# Fitting a nanobody to a bacterial S4 domain protein

The surface this nanobody covers is a helical patch of leucines, alanines and charged side chains, with neighbouring loops, on a bacterial RNA-binding S4 domain-containing protein. All structures and effects here are computed, and none has been confirmed by experiment.

Target: MRLDKYLQVTGLIKRRALANEACKLGLVKVNGVAAKATREVGVDDVIDISLARREMSIKVLQLISGNSLKKTIRHEYFSVLKDVEKTVVDDFWQDNPDE

Starting nanobody: QVQLVESGGGLVQPGGSLRLSCAASGFTISDYKMGWYRQAPGKQRELVARFVYILGNTYADSVKGRFTISGDNAKNTVYLQMNSLKPEDTAVYYCNAIEFTASDDEEADDYWGQGTQVTVSS

Folding the sequences together gives this model.
Amino acid sequence: MRLDKYLQVTGLIKRRALANEACKLGLVKVNGVAAKATREVGVDDVIDISLARREMSIKVLQLISGNSLKKTIRHEYFSVLKDVEKTVVDDFWQDNPDE
Amino acid sequence: QVQLVESGGGLVQPGGSLRLSCAASGFTISDYKMGWYRQAPGKQRELVARFVYILGNTYADSVKGRFTISGDNAKNTVYLQMNSLKPEDTAVYYCNAIEFTASDDEEADDYWGQGTQVTVSS
Repeated sequence: MRLDKYLQVTGLIKRRALANEACKLGLVKVNGVAAKATREVGVDDVIDISLARREMSIKVLQLISGNSLKKTIRHEYFSVLKDVEKTVVDDFWQDNPDE
Repeated sequence: QVQLVESGGGLVQPGGSLRLSCAASGFTISDYKMGWYRQAPGKQRELVARFVYILGNTYADSVKGRFTISGDNAKNTVYLQMNSLKPEDTAVYYCNAIEFTASDDEEADDYWGQGTQVTVSS
């Protein structure tokens, strides 16, 4: 599965176009190396994701065969190694929705 | 129609500050890659700062620590705060909006404002 699709299917970056852009910007690393959106995701890969408000690291436990992954079973497919909030200086994403 | 209108340019002394504004209409700024470019006489247009919703900001090395891009969704406006200005910052500054694509090879449509002049005189 391509890295950009993996990020979308897992809900780590919910929009495919944003996941692709994150890879183009070097915000996604696989095993410590900035990865292209086309990078094939494998078991035991460590994926680092740097978002404006959030820094995350996950380890791939098993491959996904579908187009979506329910939140309740995500822990069977990847483990969260790091999930920390970043300081945000811009008010842009503070017009905060209920989600 | 998509429209971008820049304002806030002018003449300023070295070490001074300016705040540029880019008022957007015809789209929501959180749905686009918003950015500032500049072009000095005889030089190529260069990226100064870019903002991508949820992903964060990027800056040219020459402006890091001095310039800050920000936005106001309620006003649908993007800003560039420019501090510690230098003569080499003299240029026409352009607001830019780039549509997101889902394809690796697809070129996104981009939109440009008419530009605002910033002059830093020694």

Numbering runs sequentially along each chain, without an antibody scheme. Every mutation is in the binder, and each mutant is built on and compared with the working design, the best so far.

## T101V

T101, in CDR3, only grazes target A17 and K24. Would ordering T101V give a better predicted binder?

No, an equivalent one, so T101 stays. Valine still grazes A17, suggesting that threonine's hydroxyl contributes little here.

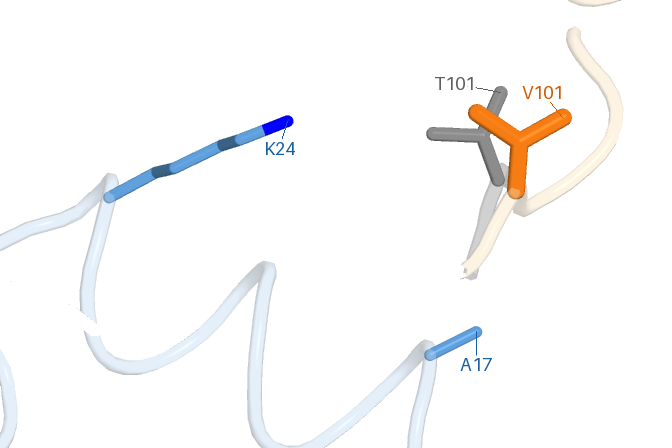
T101V beside target A17 and K24, with the old side chain grey, the new one orange and target residues blue. In every panel, a dashed line is a polar contact in that particular model; the text follows the consensus of the predictions, so the two can differ.

## I54V, L55F, F100H and D104K

In CDR2, I54 touches target L18 and forms a backbone hydrogen bond with target A52, while L55 nestles among target L18, E21, A22, L25 and L27. In CDR3, F100 meets target L18, and D104 bonds with target R2 and N20. Do these mutations make the predicted association less stable?

Yes, and they are dropped. No reliable pose emerges. Crowding at 55 or reversing a charge paired with R2 could be responsible, but the causes cannot be separated.

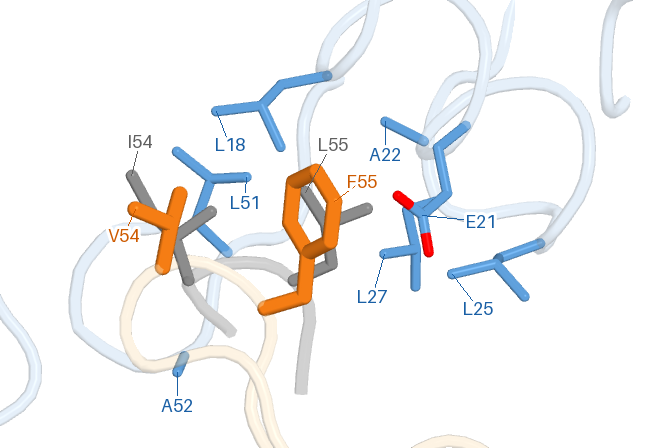
L55F and I54V near target L18, A22, L25, L27 and A52.

## F100Y and T101V

F100 rests on target L18, and T101 brushes target A17 and K24. Is predicted complex formation favoured or disfavoured by changing both?

Disfavoured, so neither is kept. The binder has no convincing placement, leaving no contacts to explain why such modest changes hurt.

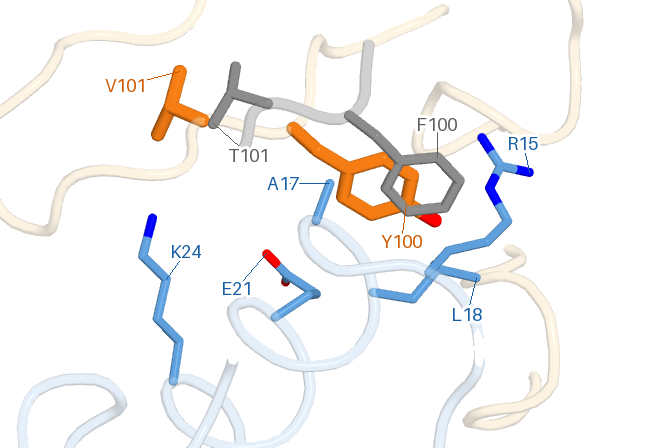
F100Y and T101V near target A17, L18, E21 and K24.

## F100Y

Here only F100, which lies against target L18, changes, gaining a hydroxyl. Should we expect a better binder?

No, an equivalent one, and F100 stays. Tyrosine keeps the L18 contact, and binder G71 gains a backbone hydrogen bond with target F92. F100Y and T101V are thus tolerated separately in this design, though not together.

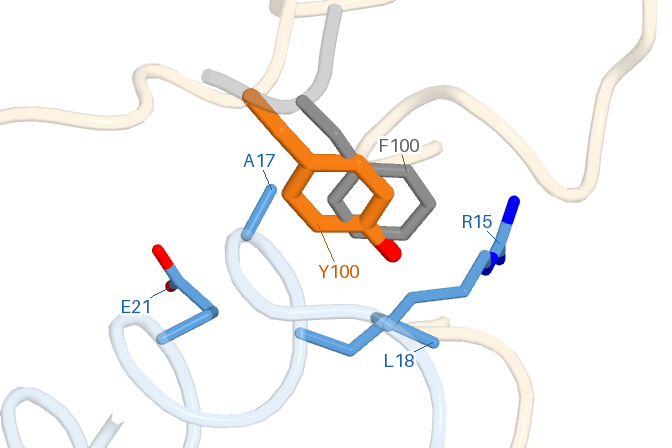
F100Y beside target R15, A17, L18 and E21.

## S30T and T58M

Neither S30 in CDR1 nor T58 in CDR2 touches the target consistently. Does mutating both destabilise the modelled association?

No, it becomes more stable, and both enter the working design. T30 just reaches target R15 and M58 has no lasting contact, so the contacts do not explain the gain.

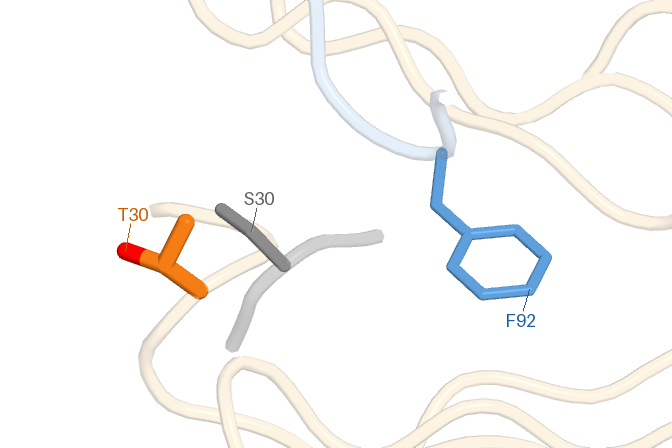
S30T shown with target F92.

## A102E

A102, in CDR3, has no regular partner on the target. Is complex formation expected to be favoured or disfavoured by a glutamate here?

Neither, so A102 stays. The pose shifts and E102 lies against target R16 and A17, but without a salt bridge to the arginine, which may be why nothing is gained.

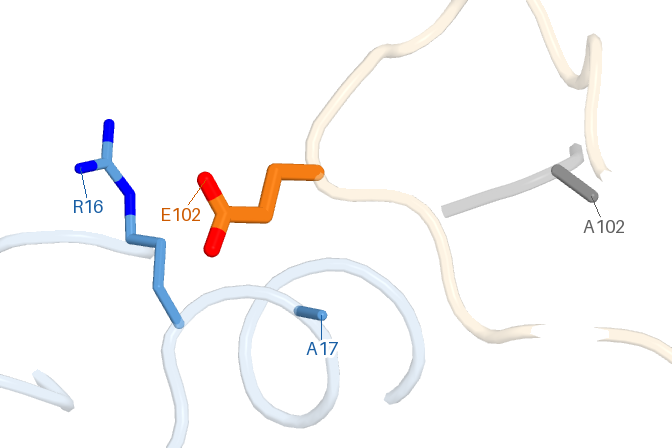
A102E near target R16 and A17, with the old binder laid onto the new pose.

## V52M

V52, in CDR2, makes only glancing contact with target L18. Would V52M be a better binder to order, according to the prediction?

Yes, a far better one, and it becomes the working design. In a shifted pose, M52 rests on target L25. Binder Y53, M58 and Y59 gain contacts with target L18, Q94 and W93, respectively. Methionine's long, flexible side chain probably reaches hydrophobic surface that valine cannot.

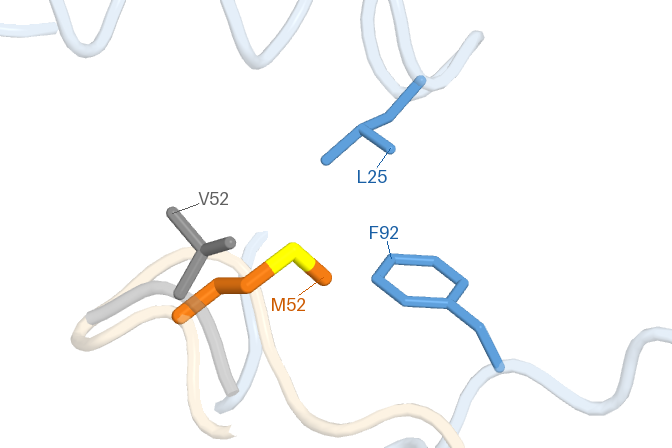
V52M with target L25 and F92, the old binder laid onto the new pose.

## A102E alongside M52

A102 now touches target R16 and hydrogen-bonds through the backbone to target N20. Does A102E make the computed association less stable?

No, stability is about the same, and A102 stays. Glutamate keeps both contacts and adds target A17, while binder Y59 and K64 lose target W93. Gain and loss may cancel.

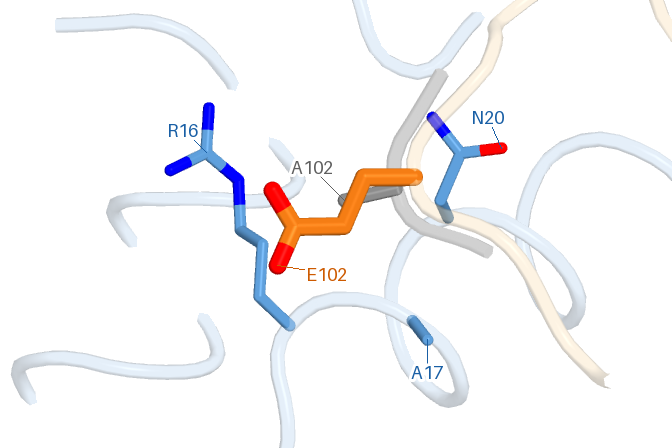
A102E beside target R16, A17 and N20.

## M52I and T101L

M52 sits on target L25, and T101 skims target A17, N20 and K24. Does the prediction favour or disfavour complex formation with these mutations?

It strongly disfavours it, and both are dropped. The pose moves, I52 only grazes target L18, E21 and L25, and L101 brushes A17. Binder Y53, L55 and M58 each lose a contact. Isoleucine, branched near the backbone like valine, may lack methionine's reach, though T101L could share the blame.

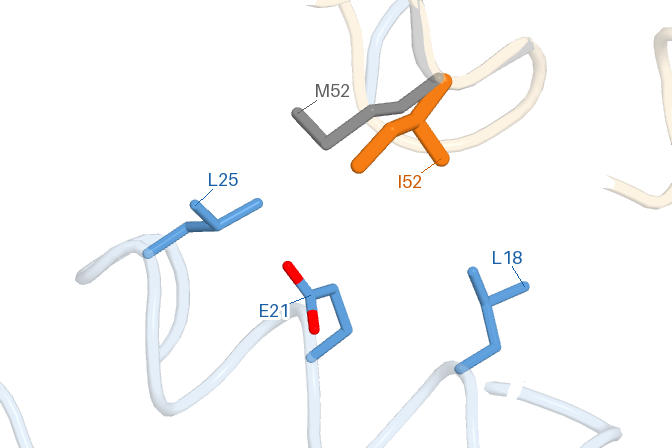
M52I near target L18, E21 and L25, with the old binder laid onto the new pose.

## Y53K and L55F

Binder Y53 leans on target L18, and L55 fills the hollow lined by target L18, E21, A22, L25 and L27. Is this mutant expected to be a better binder?

No, a far worse one, so it is discarded. No dependable pose is found. Lysine brings charge to a hydrophobic contact and phenylalanine may overfill the hollow; either could be at fault.

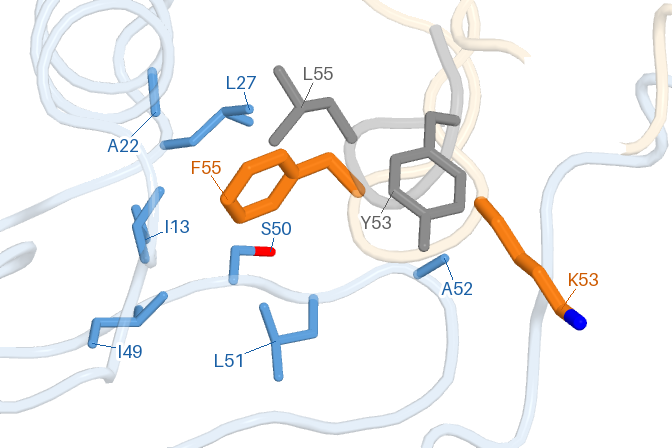
L55F and Y53K near target A22, L27, L51 and A52.

## F100Y alongside M52

F100 now spans target A17, L18 and E21. Does F100Y reduce the predicted stability of the association?

Yes, so F100 stays. Tyrosine keeps those partners, but binder Y59 and K64 lose target W93. A102E loses the same contacts without penalty, so this is an incomplete explanation.

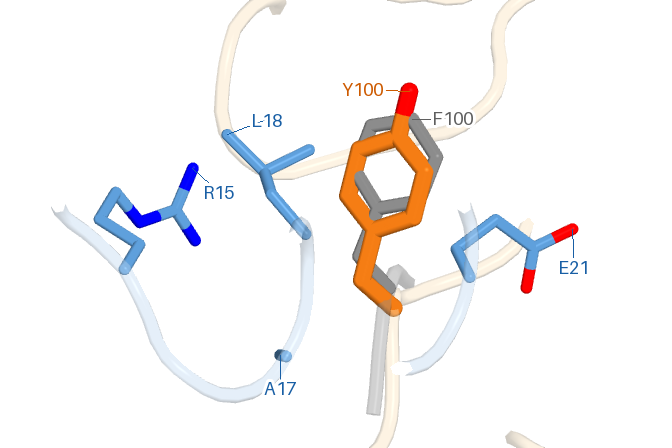
F100Y next to target R15, A17, L18 and E21.

## Y59F and F100L

Y59, in CDR2, touches target D91 and W93 and shares a backbone hydrogen bond with target F92. F100 covers target A17, L18 and E21. Is modelled complex formation favoured or disfavoured?

Neither, and the working design stands. F59 only brushes D91, and L100 keeps just L18. As the pose shifts, binder M52 trades target L25 for E21 and binder D31 loses its salt bridge to target R15. New contacts, including binder F51 with target W93, may compensate.

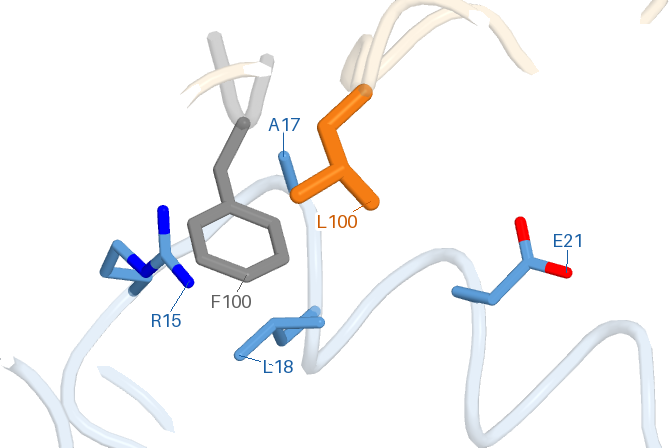
F100L beside target R15, A17, L18 and E21.

## L55F, N57Q, T101D and S103T

L55 occupies its hollow, and T101 skims target A17, N20 and K24. N57 and S103 make backbone hydrogen bonds with target F92 and K24, respectively. Would ordering this mutant give a better predicted binder?

No, a far worse one, and nothing is kept. The complex has no trustworthy pose. L55F is a recurring suspect, but is never tested alone.

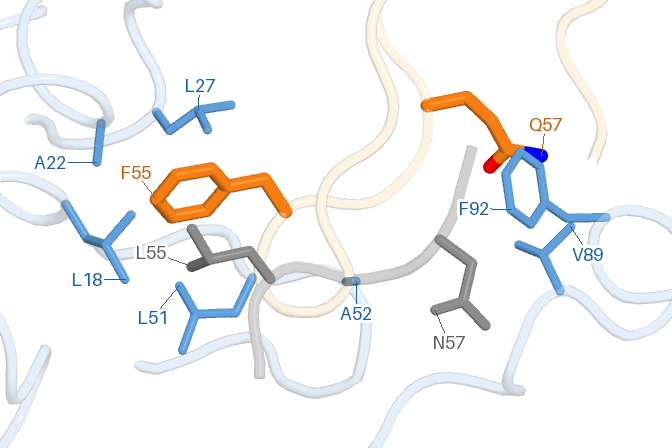
L55F and N57Q near target L18, A22, L27, A52 and F92.

## L55Y and G56F

L55 lies among the target's leucines, while neighbouring G56 lightly touches target A52 and F92. Do aromatic rings at both positions make the computed association less stable?

Yes, much less, so both are dropped. No clear binding pose remains. The rings may not fit, or the loop may need glycine's backbone freedom.

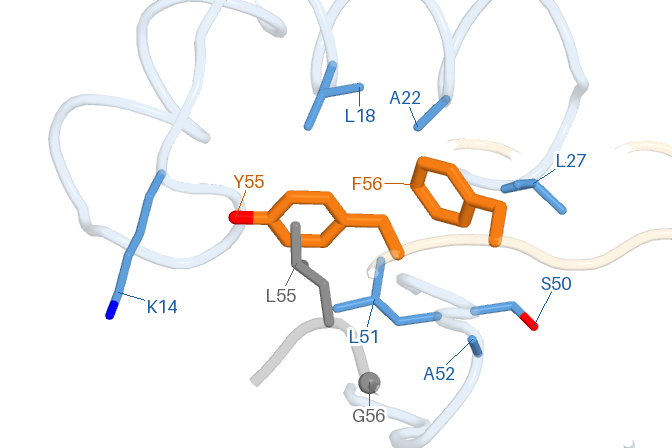
L55Y and G56F near target L18, A22, L27 and A52.

## I98Q, F100Y, T101V and A102E

In CDR3, I98 has no consistent contact, F100 covers target A17, L18 and E21, T101 skims target A17, N20 and K24, and A102 meets target R16 and N20. Is predicted complex formation favoured or disfavoured?

Favoured, and all four join the working design. Q98 stays clear of the target, Y100 and V101 keep the old contacts, and E102 lies against R16 and A17. In a shifted pose, binder Y53 leaves target L18 to touch and hydrogen-bond with target R53, and framework R19 reaches target W93, while binder T30 and M58 lose contacts. The gain may come from this repositioning. I98Q is the only new mutation, but it is not isolated and cannot take the credit.

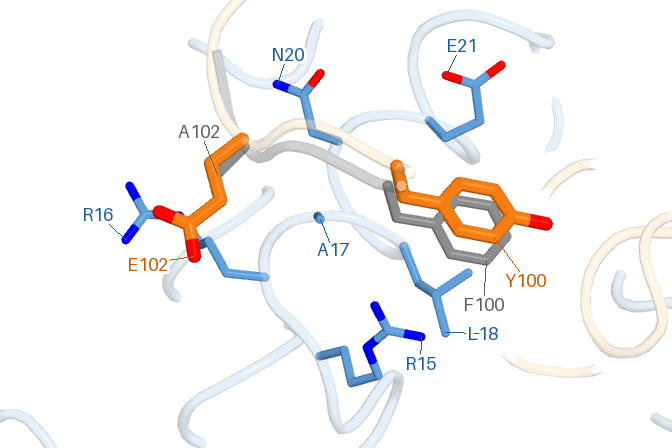
F100Y and A102E beside target R16, A17, L18, N20 and E21.

## S103M

S103, in CDR3, now only brushes target K24. Is S103M expected to give a better binder?

No, an equivalent one, so S103 stays. M103 grazes target N20 and the pose shifts. Binder R19 and Y79 lose target W93, and binder D104 loses its salt bridge to target K24. The contacts do not explain why this costs so little.

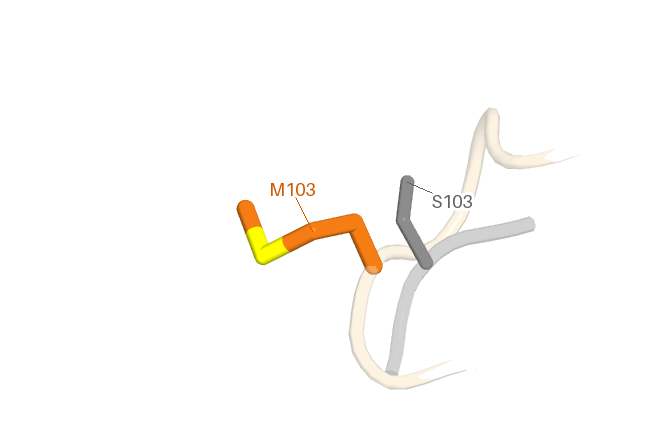
S103M, with no target residue close enough to be drawn.

## D31N, Y53D, G56S and Y100K

D31, in CDR1, forms a salt bridge with target R15. Y53 engages target R53, G56 grazes target A52, and Y100 covers target A17, L18 and E21. Do these mutations destabilise the predicted association?

Yes, greatly, and they are dropped. The binder finds no credible placement. Removing a charge pair and replacing aromatic rings with charged groups are both plausible causes.

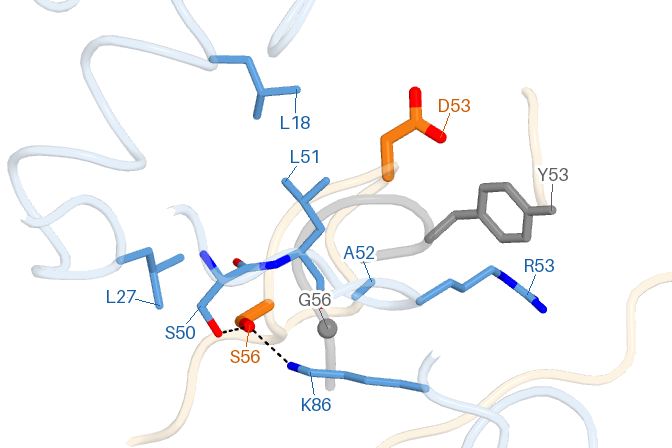
G56S and Y53D near target L18, L27, A52 and R53.

## D31G, K33R, F51V and Y100L

D31 and K33 form salt bridges with target R15 and E21, respectively. F51 has no lasting contact, and Y100 covers target A17, L18 and E21. Is computed complex formation favoured or disfavoured?

Strongly disfavoured, so none is kept. R33 preserves the E21 bridge and V51 meets target F92 and W93, but G31 only grazes R15 and L100 retains just L18. The pose shifts, separating binder M52 from target L25. Several of these losses also occur in the neutral Y59F and F100L mutant, so they are unlikely to be the whole explanation.

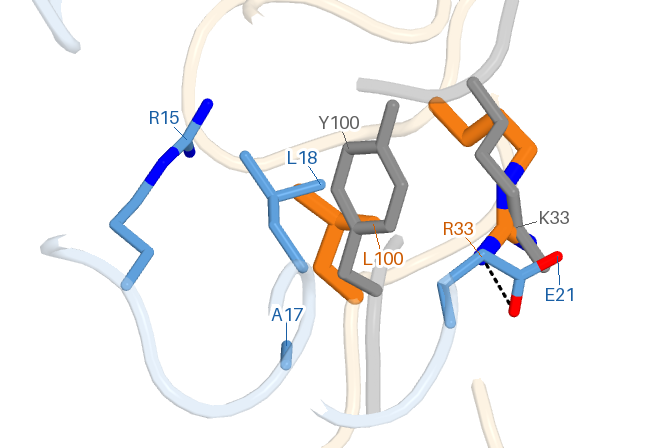
Y100L and K33R beside target R15, A17, L18 and E21.

## What this target wants from a binder

The best design carries S30T, V52M, T58M, I98Q, F100Y, T101V and A102E. It is predicted to bind far better than the start, with moderate confidence in the modelled interface.

Best design: QVQLVESGGGLVQPGGSLRLSCAASGFTITDYKMGWYRQAPGKQRELVARFMYILGNMYADSVKGRFTISGDNAKNTVYLQMNSLKPEDTAVYYCNAQEYVESDDEEADDYWGQGTQVTVSS

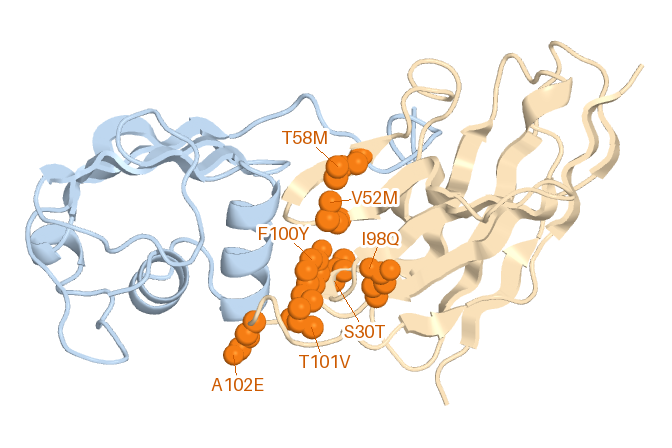
The whole final complex, with the target pale blue, the binder pale orange and side chains that differ from the start as orange spheres.

The predictions favour a hydrophobic centre built on CDR2. Binder position 52 prefers long, flexible methionine, the only single mutation to bring a gain. It meets target L25, as does binder M58. Leucine suits position 55, among target L18, E21, A22 and L27, while binder Y53 and I54 engage target R53 and A52. In CDR3, an aromatic residue at 100 covers target A17, L18 and E21, although leucine is tolerated in one combination.

Around this centre, the favoured design pairs opposite charges: binder D31 with target R15, binder K33 with target E21, and binder D104 with target K24. Framework residues R19, S70, Y79 and Q81 gather around target W93.

The predictions argue against rings at 55, charges at 53 and replacing G56, though all this evidence comes from combined mutations. Positions 101 to 103 tolerate the single changes tried. Above all, effects depend on context: F100Y is predicted to be neutral in one design, harmful in another and part of an improvement when combined with other mutations.